Client: The target is an ACT domain-containing protein from Deinococcus: MSVMESEARKRGSMVTLQRLDGEYAILKLSPDTTPPDWAFQGDFSSITRTPSELSIVCDARFAPLQAKAEIGWVVYQLVGQFGFDQFGILESLIRPLADAGISILSISTFDTDYILVKHTHEEQARAALSAAGHQFSETPEVPVG

The starting antibody Fv, with heavy (HC) and light (LC) chains each numbered sequentially: VH: QVQLVQSGAEVKKPGASVKVSCKASGYTFTDYYTHWVRQAPGQGLEWIGKIDPENGETHFNQKFEDRATLTVDRSTSTVYMELSSLRSEDTAVYYCAKSLTGWLEYWGQGTTVTVSS VL: DIQMTQSPSSLSASVGDRVTITCRTSGNIYDLLAWYQQKPGKAPKLLIYNANTLVDAVPSRFSGSGSGTDYTLTISSLQPEDFATYYCQHVYGGLLTFGGGTKVEIK

Predicted starting complex, target first:
């Protein structure tokens, strides 16, 4: 790989992040629980089953009173599609956040990644990512329900 | 039947510590967060913090972070809240409450703590 | 750092009146707001969560509305048992913040 290709890859590793509307919850249910219908409401959800838990990320306003939840997460989508052979993209986001002392979660999908930060740390997270050369798109308008 | 039974009233001098207990019954203790909220005389509600009895993990209102300690005894289904370096402003009714989400469904009866010289 | 301003601090009303109480926040809380009722000498009682979801067994005369930074509790026809202080509460980044309270007095 030439020096010119390495520099282009560094520029090509800069990503645009889009804040999903809403505040999200991370919920823990019994691993034997059938994924509930409320978990699929809204624009984004992630459901992960392990032998020890059914873990759900969804818009907190749809979480029922009776599900154990950590509320206060905001979700940023990496805009675009990223191939499985691409590397260093997630690290380019996580490193500046870690250097700023900001705890995060990440969720990878077929096309892209999602980064979750606590609502109370969002301003600091945006500043750290901007200083690292990443960009933010405008927040989409919330659909009227 | 869900119950949260708190320890009795306390009178303390400035600079002392107080430890209030909250005994849970009628539900699976380790499945729910236990929150602590206080209310000064004639004033509003103020959140102190929460504990997950399953793993002992705590989160605090920044105002109390340096003075409040939450612990659990799983064998007795009891949460303890300790507040140190007491001042007269800490005079309040202290409540425990169980919650899954941060919406406080069931509350203890309250414990009056009076701090006076 | 989301601040919460509840108004009015007190009000007087007659049985049968429509009562509204407002809660304003310094930033968007994404409908993550609850309303509590507290009677003298007792712990608060949860009425509404997620801005507009009524807790089971709470009378239907209570309703919640609003979004973004402005939220309202409405009692459509005030009853004698509704004499109480009402508090809003939000979760911001997983931290709980209460409004200053509104004392509702029956004339």
């Amino acid at each position: 790989m030439s020096v010119m290709e390495s520099e282009a890859r560094k520029r090509g590793s800069m990503v645009t992040l889009q804040r999903l509307d809403g505040e999200y919850a991370i919920l823990k249910l019994s691993p034997d629980t059938t994924p509930p219908d409320w978990a699929f409401q809204g624009d984004f959800s992630s459901i992960t089953r392990t032998p020890s838990e059914l873990s759900i990320v969804c818009d907190a306003r749809f979480a029922p009173l009776q599900a154990k939840a950590e509320i206060g997460w905001v979700v940023y989508q990496l805009v675009g599609q990223f191939g499985f052979d691409q590397f260093g993209i997630l690290e380019s986001l996580i490193r500046p956040l870690a250097d700023a002392g900001i705890s995060i979660l990440s969720i990878s999908t077929f096309d892209t990644d999602y980064i979750l930060v606590k609502h109370t740390h969002e301003e600091q997270a945006r500043a750290a990512l901007s200083a690292a050369g990443h960009q933010f798109s405008e927040t989409p308008e919330v659909p009227v329900g | 039947q869900v119950q949260l039974v708190q320890s009795g009233a306390e009178v303390k001098k400035p600079g002392a510590s107080v430890k209030v207990s909250c005994k849970a019954s009628g539900y699976t203790f380790t499945d729910y967060y236990t929150h602590w909220v206080r209310q000064a005389p004639g004033q509003g509600l103020e959140w102190i913090g929460k504990i997950d009895p399953e793993n002992g993990e705590t989160h605090f209102n920044q105002k109390f972070e340096d003075r409040a300690t939450l612990t659990v005894d799983r064998s007795t289904s009891t949460v303890y809240m300790e507040l140190s370096s007491l001042r007269s402003e800490d005079t309040a009714v202290y409540y425990c409450a169980k919650s899954l989400t941060g919406w406080l469904e069931y509350w203890g009866q309250g414990t009056t703590v009076t701090v006076s010289s | 750092d989301i601040q919460m301003t509840q108004s009015p601090s007190s009000l007087s009303a007659s049985v049968g009146d429509r009562v509204t109480i407002t809660c304003r926040t310094s930033g968007n809380i994404y409908d993550l707001l609850a309303w509590y009722q507290q009677k003298p000498g007792k712990a608060p009682k949860l009425l509404i969560y997620n801005a507009n979801t009524l807790v089971d067994a709470v009378p239907s005369r209570f309703s919640g509305s609003g979004s973004g930074t402005d939220y309202t509790l409405t009692i459509s026809s005030l009853q004698p048992e509704d004499f109480a202080t009402y508090y809003c509460q939000h979760v911001y980044g997983g931290l709980l913040t209460f409004g200053g309270g509104t004392k509702v007095e029956i004339k």

Consultant: All structures and binding changes here are computed predictions, unconfirmed by measurement.

Client: LC N50 hydrogen-bonds to the backbone of target R61 and A63, while LC G93 grazes the target around H119. Is the binder improved by LC N50→D with G93→D?

Consultant: It appears not; predicted binding worsens sharply. No reliable pose emerges to explain why, and the starting design remains the reference.

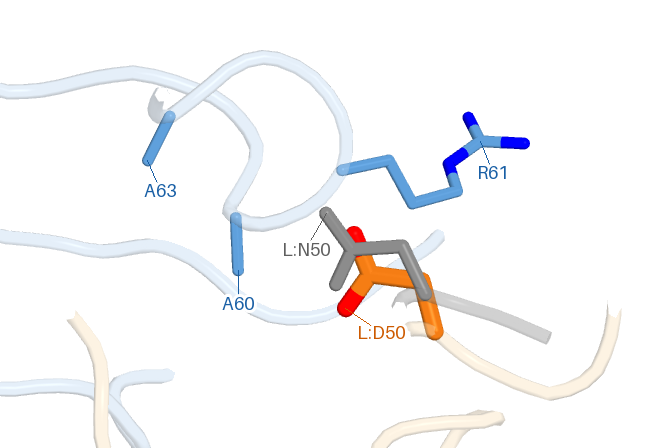
LC N50→D near target A60, R61 and A63, with the old side chain gray, the new one orange and target residues blue. Throughout, dashed lines are the polar contacts of just the one model drawn; some don't hold up in repeat predictions, and the text doesn't count them.

Client: HC E54 forms salt bridges with target K28 and K68, HC E105 contacts target L65 and Q66, and LC Y49 also rests on L65. Which way does affinity move with HC E54→Y, HC E105→Y and LC Y49→V?

Consultant: Far downward, in the prediction, with no dependable pose. Lost charge pairing and packing could both contribute.

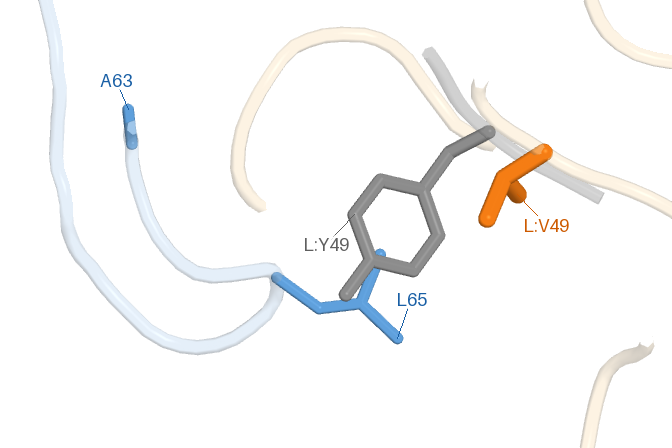
LC Y49→V near target A63 and L65.

Client: HC T101 skims the target around A69. LC Y30 hydrogen-bonds to target R19 and lies against G22 and E23. Does a design with HC T101→S and LC Y30→K bind more tightly than the reference?

Consultant: Yes, it is predicted to, and it becomes the reference. HC S101 still makes only light contact, LC K30 forms a salt bridge with target D21, and LC Y92 gains packing on target E23. Lysine plausibly suits this acidic patch, though neither mutation is tested alone.

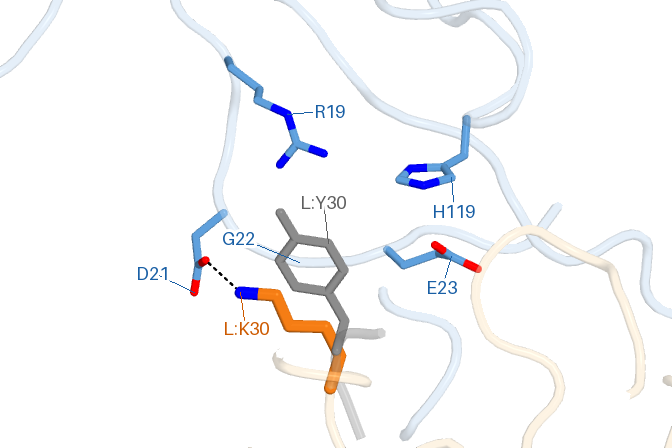
LC Y30→K among target R19, D21, G22 and E23.

Client: LC Y92 sits against target E23 and H119. Does LC Y92→H reduce affinity?

Consultant: Yes, predicted affinity falls steeply. There is no trustworthy pose, but a smaller, polar ring may pack poorly here.

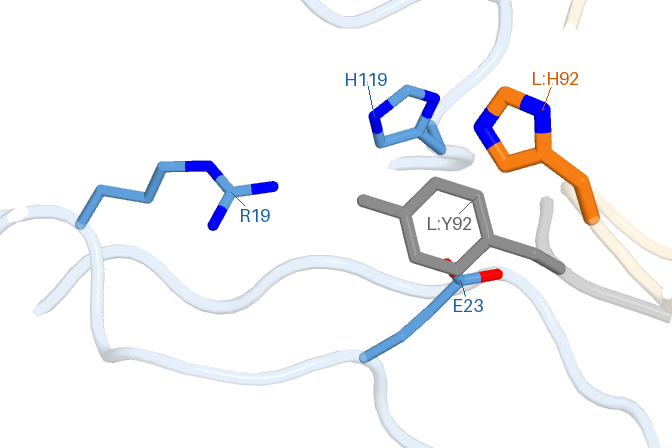
LC Y92→H near target R19, E23 and H119.

Client: At that same contact, does LC Y92→L make the binder stick better?

Consultant: Yes, modelled binding improves, making this the reference. Leucine keeps target E23 and H119 and adds V144, while LC L95 gains contact with target T120. LC K30 now touches target E23 but also nears the like-charged R19. A compact hydrophobic side chain may help the loop settle.

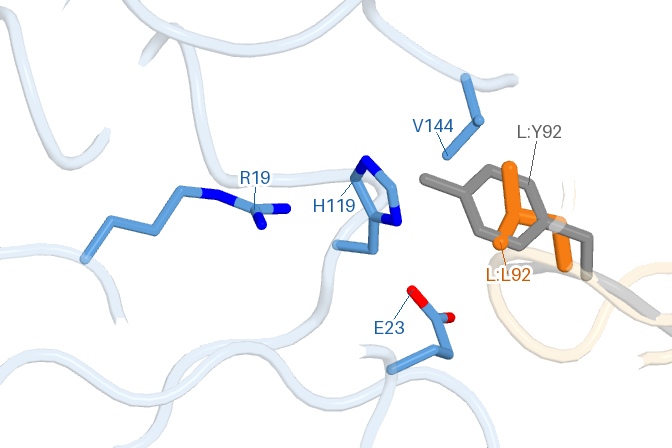
LC Y92→L near target E23, H119 and V144.

Client: LC N52, in CDR-L2, has no stable target contact. Is the binder improved by LC N52→K?

Consultant: It appears not; predicted binding hardly changes, so the reference stays. Lysine finds no lasting partner either, which probably explains it.

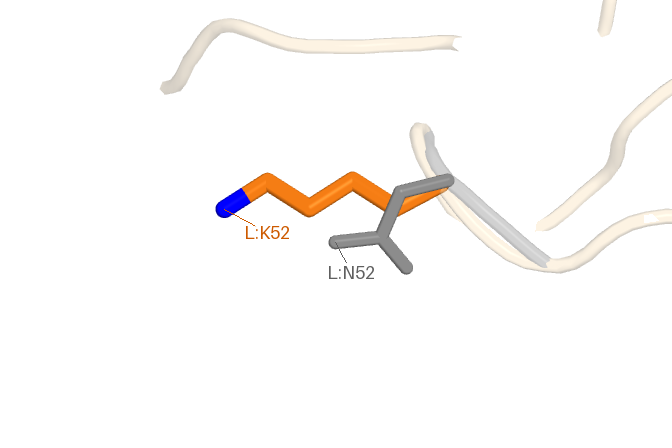
LC N52→K, with no target residue close enough to show.

Client: HC D31 brushes target K68, and HC D52 forms a salt bridge with it. Where does affinity go with HC D31→G and D52→Y?

Consultant: Downward, as computed. Both new residues merely graze K68. HC Y33 also loses its packing on target K68 and E70, and HC K50 its salt bridge to E70. Removing the HC D52 charge may unsettle this network, though the glycine could contribute.

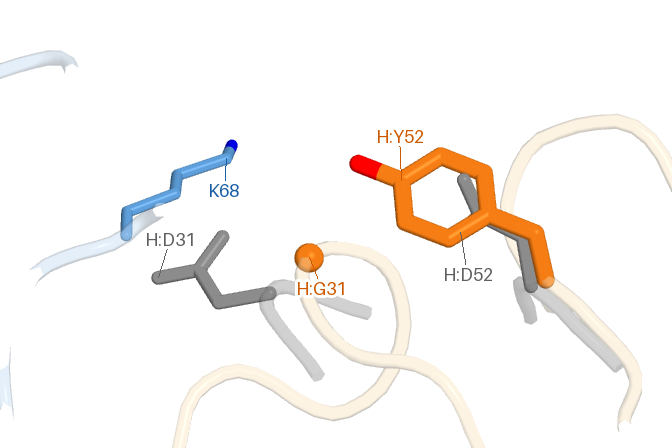
HC D52→Y and D31→G near target K68, with the old binder laid onto the new pose.

Client: HC P53 has no consistent target contact, HC G102 just reaches target I71, and LC D31 packs and pairs with target R61. Do HC P53→A, HC G102→A and LC D31→E give tighter binding than the reference?

Consultant: Yes, tighter by prediction, and all three pass into the new reference. LC E31 retains the salt bridge, the alanines add no contacts, and HC S101 now rests on target A69. A subtle loop adjustment is possible, but no single mutation can take the credit.

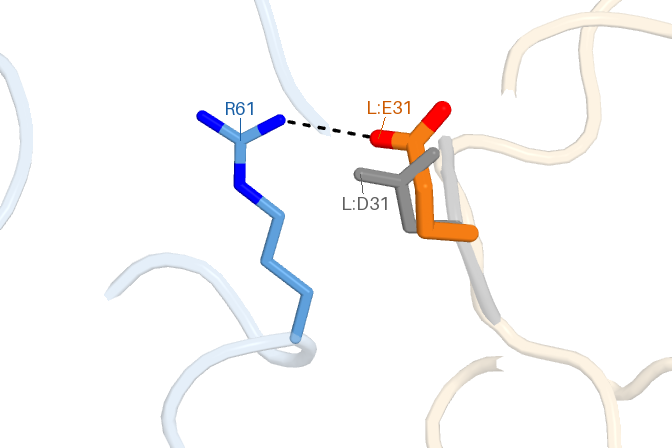
LC D31→E beside target R61.

Client: LC K30 now pairs with target D21 and E141, and LC L92 touches target E23, H119 and V144. Does reverting both, LC K30→Y and L92→Y, reduce affinity?

Consultant: No, expected affinity stays about level, and the reference is kept. LC Y30 hydrogen-bonds to target R19, LC Y92 to target H119, and the LC G94 backbone to that of target I71. These bonds may offset the lost salt bridges, suggesting that a residue's value depends on its neighbours.

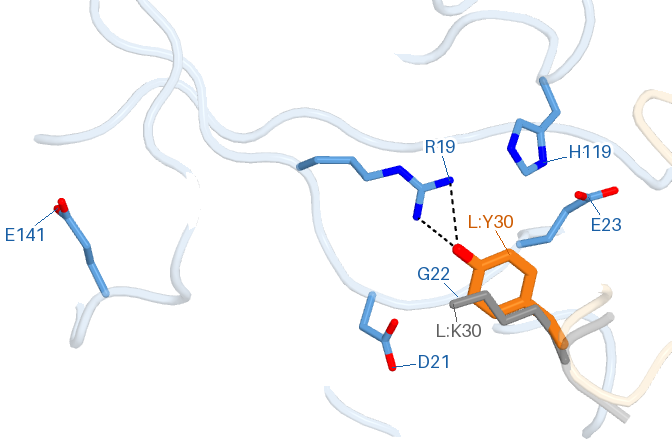
LC K30→Y near target R19, D21, E23, H119 and E141.

Client: Does LC L92→H alone, replacing that leucine against target E23, H119 and V144, make the binder stick better?

Consultant: No, predicted binding is worse. Histidine hydrogen-bonds to H119, and the LC G94 backbone bond appears again, but packing on target E23 and V144 goes. Histidine has now lost to both tyrosine and leucine, so nonpolar surface probably matters here.

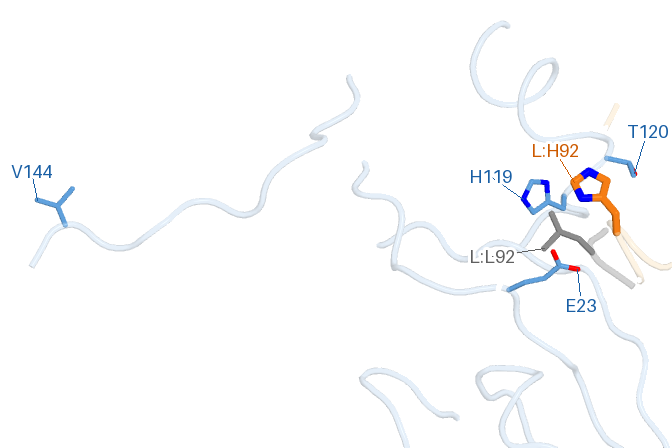
LC L92→H among target E23, H119, T120 and V144.

Client: HC Y33 lies against target K68 and hydrogen-bonds to E70, while LC N50 holds the backbone of target R61 and A63. Is the binder improved by HC Y33→K with LC N50→Q?

Consultant: It appears not; modelled binding is much weaker. HC K33 pairs with target E70, but HC K50 loses that partner and HC D52 ends up near its like charge. LC Q50 bonds to the backbone of target A60 and A63, and LC Y49 slips off target P64. The new contacts seem to displace established ones, and either mutation could be responsible.

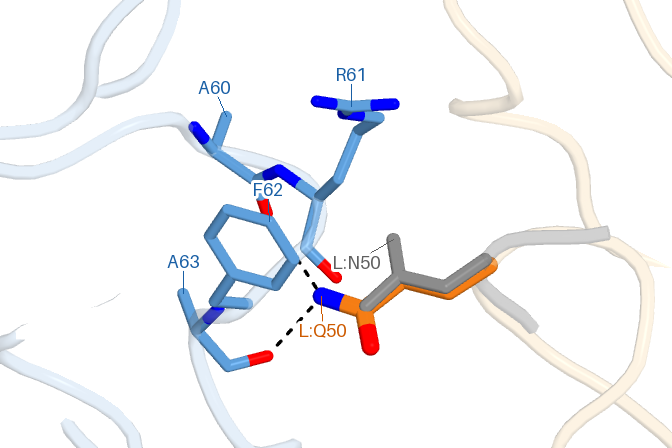
LC N50→Q along target A60, R61, F62 and A63.

Client: LC G94 lightly touches target E23, I71 and G72. Which way does affinity move with LC G94→M?

Consultant: Downward, the prediction says. Methionine reaches target W73 and K118, but LC L95 loses target T120. The added bulk may shift CDR-L3, costing more than it gains.

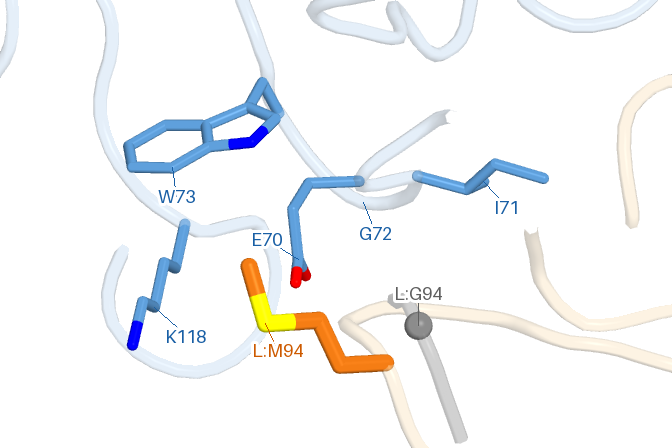
LC G94→M near target I71, G72, W73 and K118.

Client: HC E54 pairs with target K28 and K68, HC W103 leans on target L65, and the LC G93 backbone hydrogen-bonds to target E23. Does a design with HC E54→L, HC W103→V and LC G93→Q bind more tightly than the reference?

Consultant: No, it is expected to bind far less tightly. Its pose is uncertain, so lost charge, reduced packing and crowding are only possible causes.

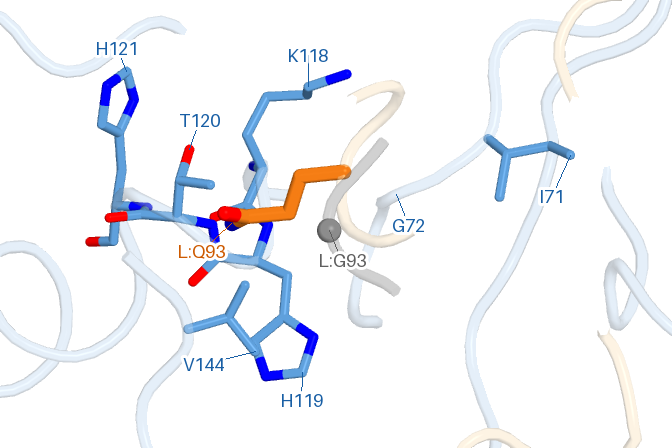
LC G93→Q near target G72, K118, H119 and T120, with the variant laid onto the earlier design's pose.

Client: Does LC G93→N alone, at that backbone contact with target E23, reduce affinity?

Consultant: Yes, computed affinity drops greatly. Asparagine contacts target H119 and T120, but the backbone bond disappears, LC L92 loses target E23, and LC L95 loses T120. The loop probably needs glycine's small size or flexibility, which also fits the poor designs carrying aspartate or glutamine here.

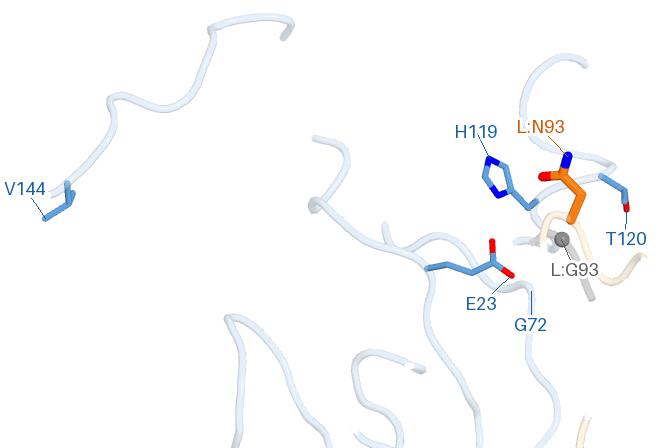
LC G93→N near target E23, H119 and T120.

Client: HC H59 grazes target E70, HC S101 rests on target A69, and HC W103 on target L65. Do HC H59→Y, S101→Y and W103→M make the binder stick better?

Consultant: No, predicted binding is far worse, with no credible pose. Tyrosine may crowd HC position 101, or methionine may cover target L65 poorly, but the effects cannot be separated.

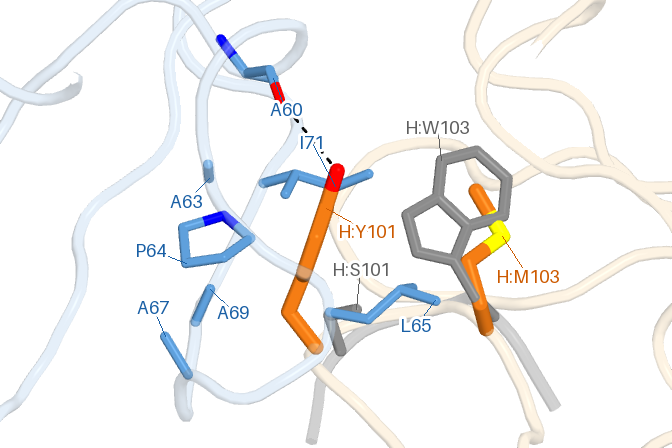
HC S101→Y and W103→M near target L65, A67, A69 and I71.

Client: Which design is best overall?

Consultant: The current reference, carrying HC P53→A, T101→S and G102→A with LC Y30→K, D31→E and Y92→L. It is predicted to bind far better than the start, with a confidently modelled interface: VH: QVQLVQSGAEVKKPGASVKVSCKASGYTFTDYYTHWVRQAPGQGLEWIGKIDAENGETHFNQKFEDRATLTVDRSTSTVYMELSSLRSEDTAVYYCAKSLSAWLEYWGQGTTVTVSS VL: DIQMTQSPSSLSASVGDRVTITCRTSGNIKELLAWYQQKPGKAPKLLIYNANTLVDAVPSRFSGSGSGTDYTLTISSLQPEDFATYYCQHVLGGLLTFGGGTKVEIK

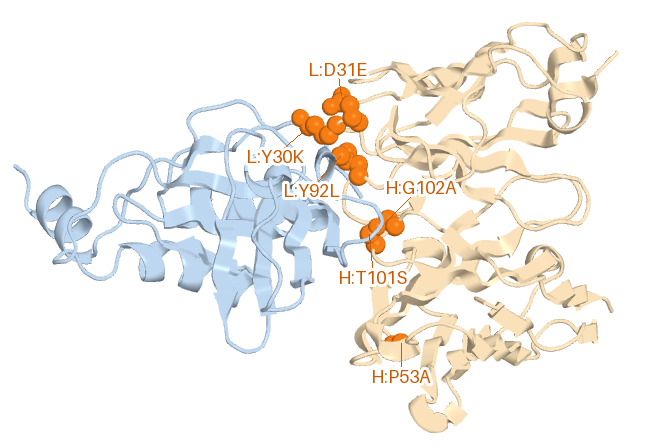
The whole final complex, target pale blue and binder pale orange, with side chains that differ from the start as orange spheres.

Client: What does this target want from a binder?

Consultant: The predictions favor complementary charges: acidic HC D52 and E54 facing the target's K28 and K68 patch, HC K50 and the aromatic Y33 at target E70, and an acid at LC 31 for target R61. They favor large hydrophobic side chains, HC W103 and LC Y49, around target L65, with HC L100 and LC N50 bonding to the target's backbone and a small HC S101 against target A69. Support for these comes from contacts and combined mutations only.

Near target D21, E23 and H119, they favor LC K30 with L92, though tyrosines at both do about as well. They argue against histidine at LC 92, replacing the glycines at LC 93 and 94, and adding contacts at the expense of the charge network around target K68 and E70.